Substitutions in a nanobody against a Variovorax substrate-binding protein

The target is a substrate-binding domain-containing protein from an unclassified Variovorax.

Target sequence: MTTTIRGISSMASRTLLADLVEAFSKRSGVPVSFVSVGGVDAARRIDEGERFDLAVLDSKAIDKLIANGKLDGSGKADLFRSDVGVAVRVGAGQPNIATAEALRSAVLGADRIGYSTGPSGVELMALFEHWGIAAEVKGRLVQASPGVPVGTLLVSGAATLGFQQMSEMIGIQGIQLIGPMPPEARITTVFSAAPLAGGQQPAAVGDLIRFLASADATDAKRRHGMAAV

Starting nanobody, numbered sequentially along the chain: QVQLQESGGGLVQPGGSLRLSCAASGTDFSIYFMGWYRQAPGKERELVASIYGDDPLAYAESVEGRFTISRDNVKNTLYLQMNSLKPEDTAMYYCRDFFEESWGQGTQVTVSS

Every structure and outcome here reflects a computed prediction of the interface, not a laboratory measurement.

Q: What does Arg96→Trp, in the binder's CDR3, do to the starting design?

A: It gives a predicted loss. Arg96 sits near the like charge of target Arg186, but tryptophan makes no lasting contact. The salt bridge from binder Asp97 to target Arg222 and some framework contacts also disappear, which may outweigh any relief from repulsion. The start remains the working design.

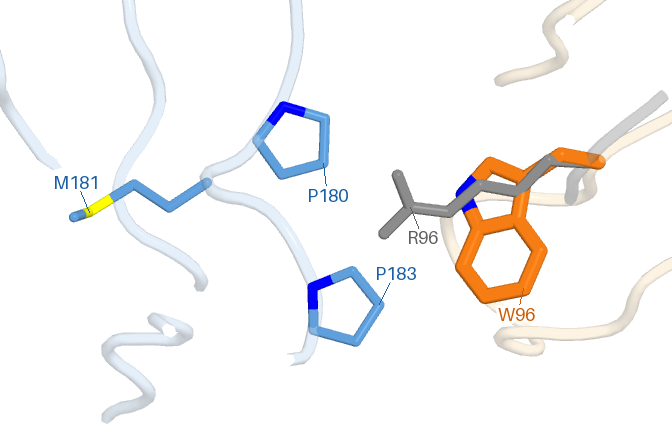
Arg96→Trp near target Pro180, Met181 and Pro183, with the old side chain gray, the new one orange and target residues blue. Only one of the repeated predictions is pictured each time, with dashes for its possible hydrogen bonds; the text counts only contacts that most of the models share.

Q: How does the binder fare with Phe29→Leu/Tyr32→Trp/Phe98→Arg, across CDR1 and CDR3?

A: It comes out far behind in the prediction. The original rings rest on the target: Phe29 on Thr218, Tyr32 on Arg222 and Arg223, and Phe98 on Gly179 and Pro180. The variant cannot be placed reliably, and no single substitution can be blamed.

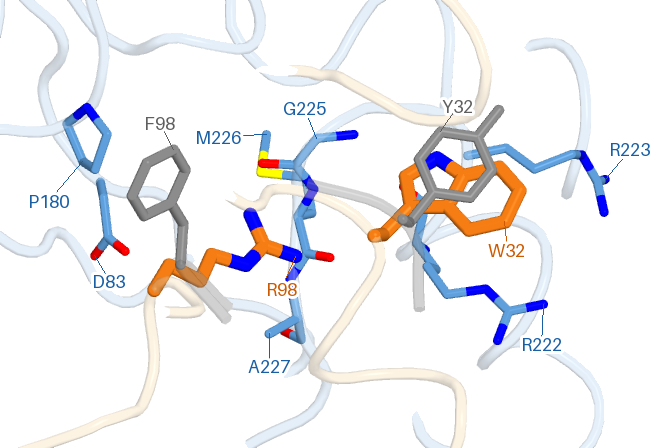
Phe98→Arg and Tyr32→Trp, with target Pro180, Arg222 and Arg223.

Q: What follows from Phe33→Arg in CDR1?

A: A large predicted loss. Binder Phe33 lies against target Met166 and Leu177, and with arginine no dependable binding mode emerges. This nonpolar patch probably suits a ring better than a charge.

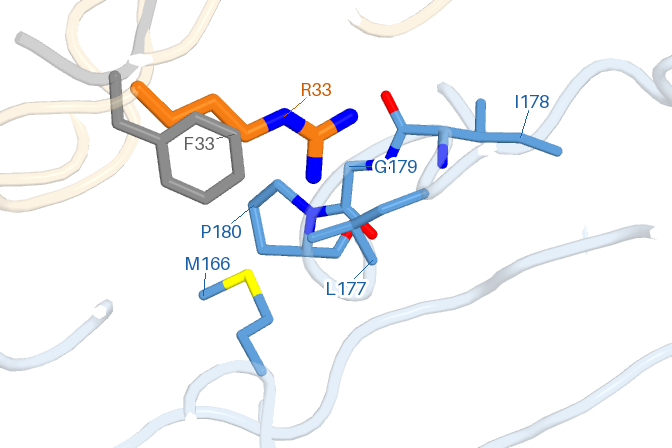
Phe33→Arg laid onto the earlier design's pose, with target Met166 and Leu177.

Q: And the opposite charge, Phe33→Asp?

A: This too is predicted to bind much more weakly, with its placement uncertain. Since either charge does badly here, losing the hydrophobic cover over target Met166 and Leu177 is a plausible shared cause. Phe33 stays.

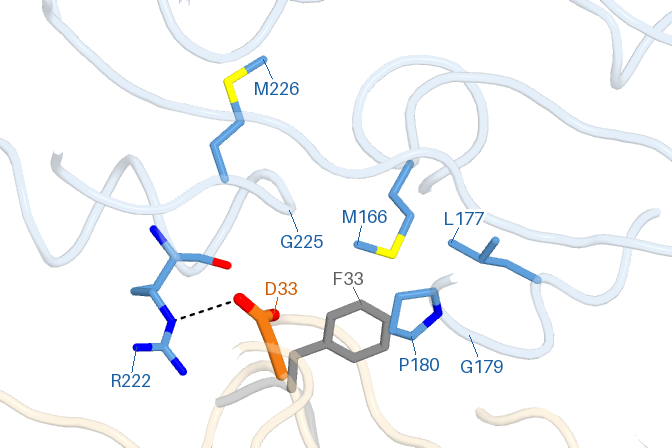
Phe33→Asp, with target Met166 and Leu177.

Q: What happens with Phe99→Leu in CDR3?

A: It brings a predicted gain and enters the working design. Leucine keeps the backbone hydrogen bond to target Arg81 and the packing against Arg222, Gly225 and Met226, giving up Ala227. Binder Phe33 now reaches target Ile170, and binder Glu44 moves away from the like charge of target Glu101. A smaller hydrophobic side chain may let the interface settle differently.

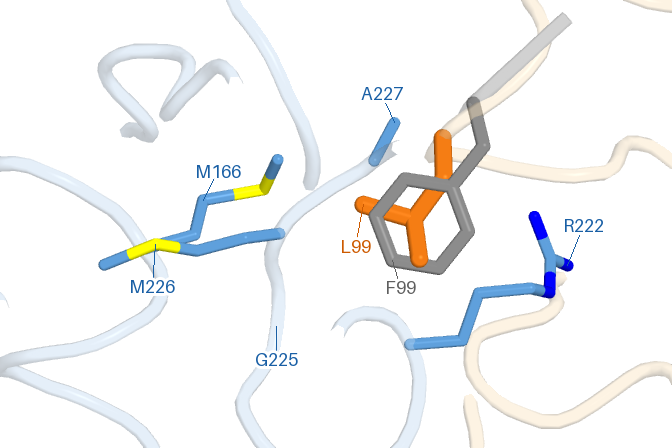
Phe99→Leu, with target Arg222, Gly225, Met226 and Ala227.

Q: Where does Asp97→Ser, also in CDR3, leave the binder?

A: Far behind the working design in the prediction. Asp97 forms a salt bridge with target Arg222, which neutral serine cannot do. That may be why the variant finds no convincing position on the target.

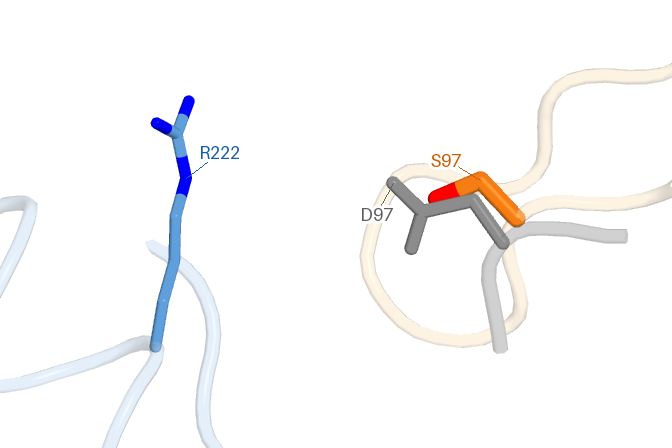
Asp97→Ser, with target Arg222.

Q: What comes of Phe33→Leu/Ala58→Val/Asp97→Gln, one substitution in each CDR?

A: The step is a large predicted loss. It alters the residues facing target Met166, Ile170 and Leu177 (Phe33), Gln176 (Ala58) and Arg222 (Asp97). No trustworthy complex results, and the individual effects cannot be separated.

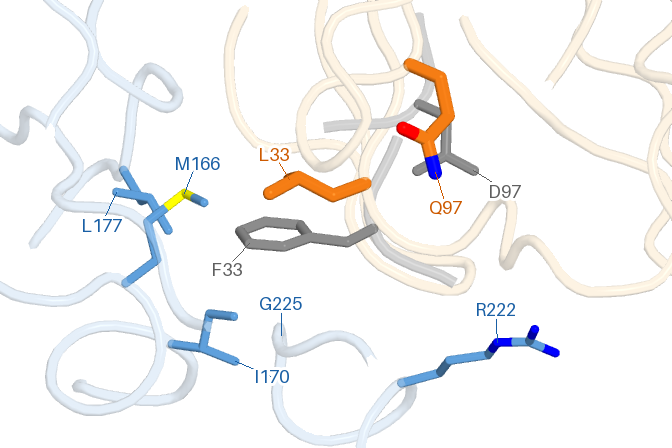
Phe33→Leu and Asp97→Gln, with target Met166, Ile170, Leu177 and Arg222.

Q: How does Leu57→Thr in CDR2 compare?

A: It is predicted to bind more tightly and is kept. Leucine only grazes target Ile170 and Ile175, whereas threonine hydrogen bonds to the backbone of target Leu177. A small hydroxyl-bearing residue seems to serve this strand better than a barely used hydrophobic one.

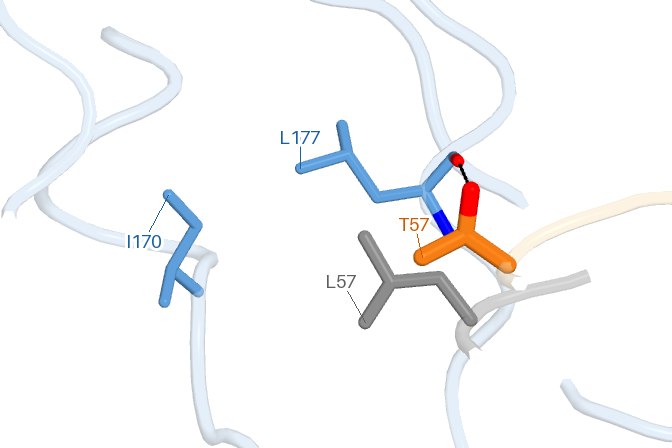
Leu57→Thr, with target Ile170 and Leu177.

Q: What does Asp97→Gln do on its own?

A: It comes out behind in the prediction, so Asp97 stays. The salt bridge to target Arg222 gives way to no consistent contact, and binder Ser30 loses its backbone hydrogen bonds to target Asp219 and Arg222. Together with the serine result, this suggests that polarity cannot stand in for negative charge here.

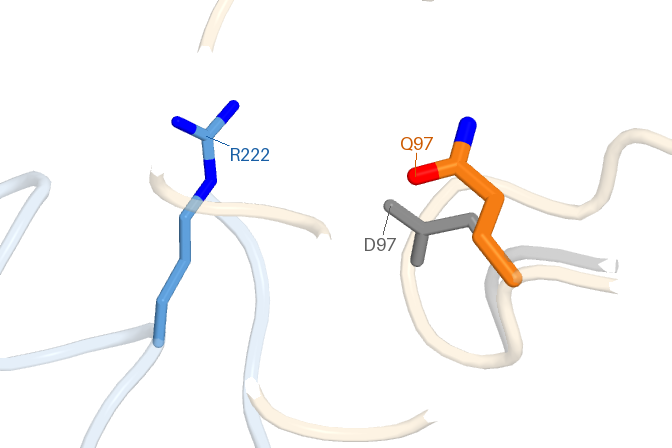
Asp97→Gln, with target Arg222.

Q: What is the effect of Ser30→Lys in CDR1?

A: A predicted gain, which is carried forward. The residue keeps its backbone hydrogen bond to target Arg222 and drops the one to Asp219, so local contacts do not explain the result. The benefit may be indirect: binder Arg45 gains a hydrogen bond to the backbone of target Ala98, and binder Glu101 a salt bridge with target Arg186.

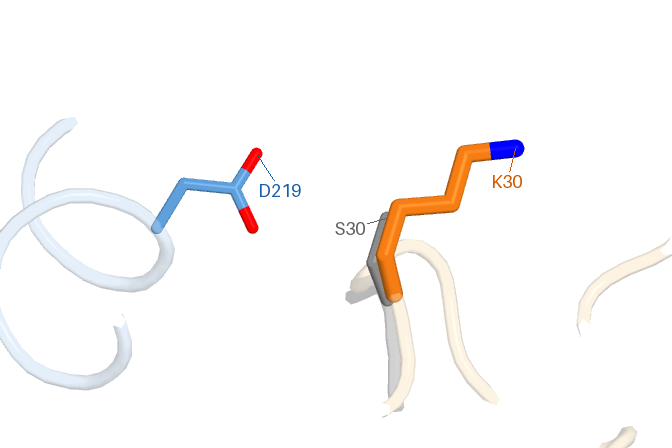
Ser30→Lys, with target Asp219.

Q: How does the binder respond to Lys30→Leu/Ala58→Val/Phe98→Ser?

A: It is predicted to bind much more weakly, and the step is discarded. Leu30 touches target Asp219 instead of bonding to Arg222, and position 58 shifts from target Ile178 to Gln176. Ser98 still meets target Pro180 but no longer Gly179. Both steps that remove Phe98 fare badly, though neither isolates it.

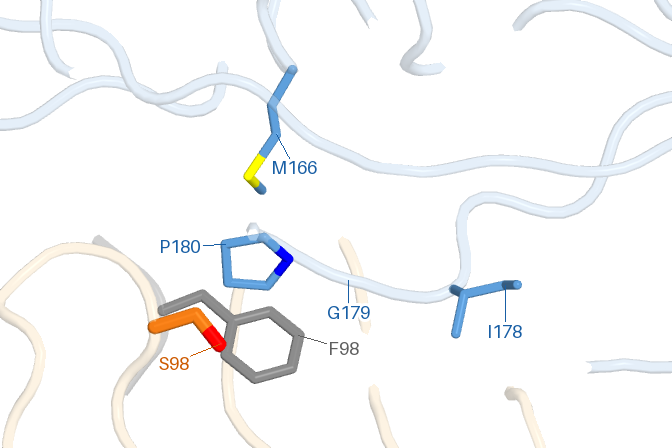
Phe98→Ser, with target Gly179 and Pro180.

Q: What about Ile31→Leu/Tyr52→Arg/Arg96→Asn, spread over the three CDRs?

A: The result is a predicted loss, leaving the working design unchanged. Tyr52 lies against target Ile170 and Arg223 and bonds to the latter's backbone, while arginine turns to target Leu177. Leu31 loses a marginal contact with target Arg222, and Asn96 gives up the packing on target Pro183. Any of these could contribute.

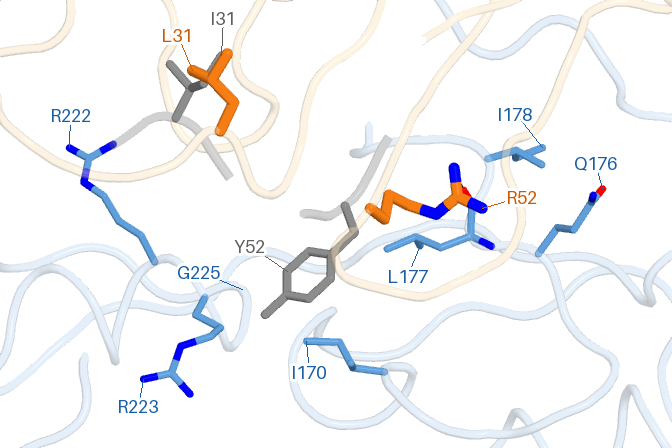
Tyr52→Arg and Ile31→Leu, with target Ile170, Leu177, Arg222 and Arg223.

Q: What does Phe29→Tyr/Tyr52→His/Arg96→Ser do to the binder?

A: It comes out ahead in the prediction and becomes the working design. Tyr29 leaves target Thr218 but stays against Arg222 and adds a hydrogen bond to it. His52 trades target Ile170 and Arg223 for Leu177 and Ile178, touching both and bonding to their backbone, as a compact polar ring can. Ser96 loses target Pro183, so a contact from that position appears dispensable. Credit belongs to the combination.

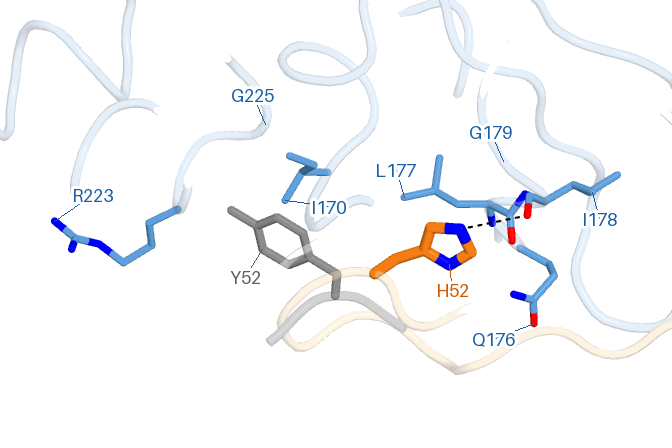
Tyr52→His, with target Ile170, Leu177, Ile178 and Arg223.

Q: How does the binder fare with Tyr29→Glu/Phe33→Glu/Glu101→Tyr?

A: It is roughly level in the prediction and is not adopted. Glu29 touches target Thr218 and Arg222 without the hydrogen bond, and Glu33 retains only target Ile170. Tyr101 exchanges the salt bridge with target Arg186 for packing across Asp83, Pro180, Pro183 and Arg186, plus a hydrogen bond to the Met181 backbone. These additions may offset the thinner CDR1 contacts.

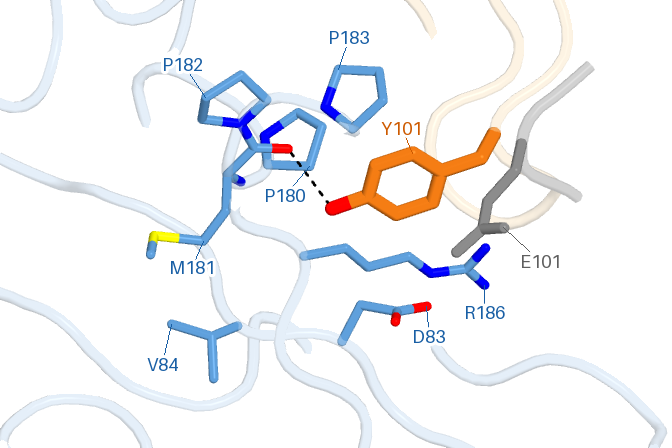
Glu101→Tyr in the binder, with target Asp83, Pro180, Met181, Pro183 and Arg186.

The best design carries Phe29→Tyr/Ser30→Lys/Tyr52→His/Leu57→Thr/Arg96→Ser/Phe99→Leu. It comes out far ahead of the start in the prediction, with a confidently modelled interface.

Final sequence: QVQLQESGGGLVQPGGSLRLSCAASGTDYKIYFMGWYRQAPGKERELVASIHGDDPTAYAESVEGRFTISRDNVKNTLYLQMNSLKPEDTAMYYCSDFLEESWGQGTQVTVSS

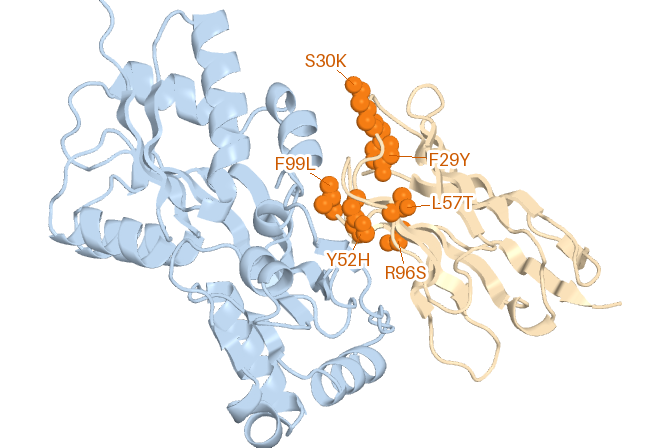
The whole final complex, with the target pale blue, the binder pale orange and side chains that differ from the start as orange spheres.

The predictions favor a binder that surrounds target Arg222 with acidic side chains at 97 and 100, aromatic rings at 29 and 32, and leucine at 99. Lysine is preferred to serine at 30, for unclear reasons. Along the target strand from Gln176 to Ile178, they favor compact hydrogen-bonding binder residues: Thr57, the unchanged Ser50 and, as part of a combination, His52. Binder Phe33 covers target Met166 and Ile170, Phe98 covers target Pro180, and Glu101 pairs with target Arg186.

They disfavor neutralizing binder Asp97, placing tryptophan at 96 and, less certainly, replacing Phe98 with a polar residue. A charge at 33 is a large predicted loss as a lone substitution, and is tolerated only as glutamate alongside other changes.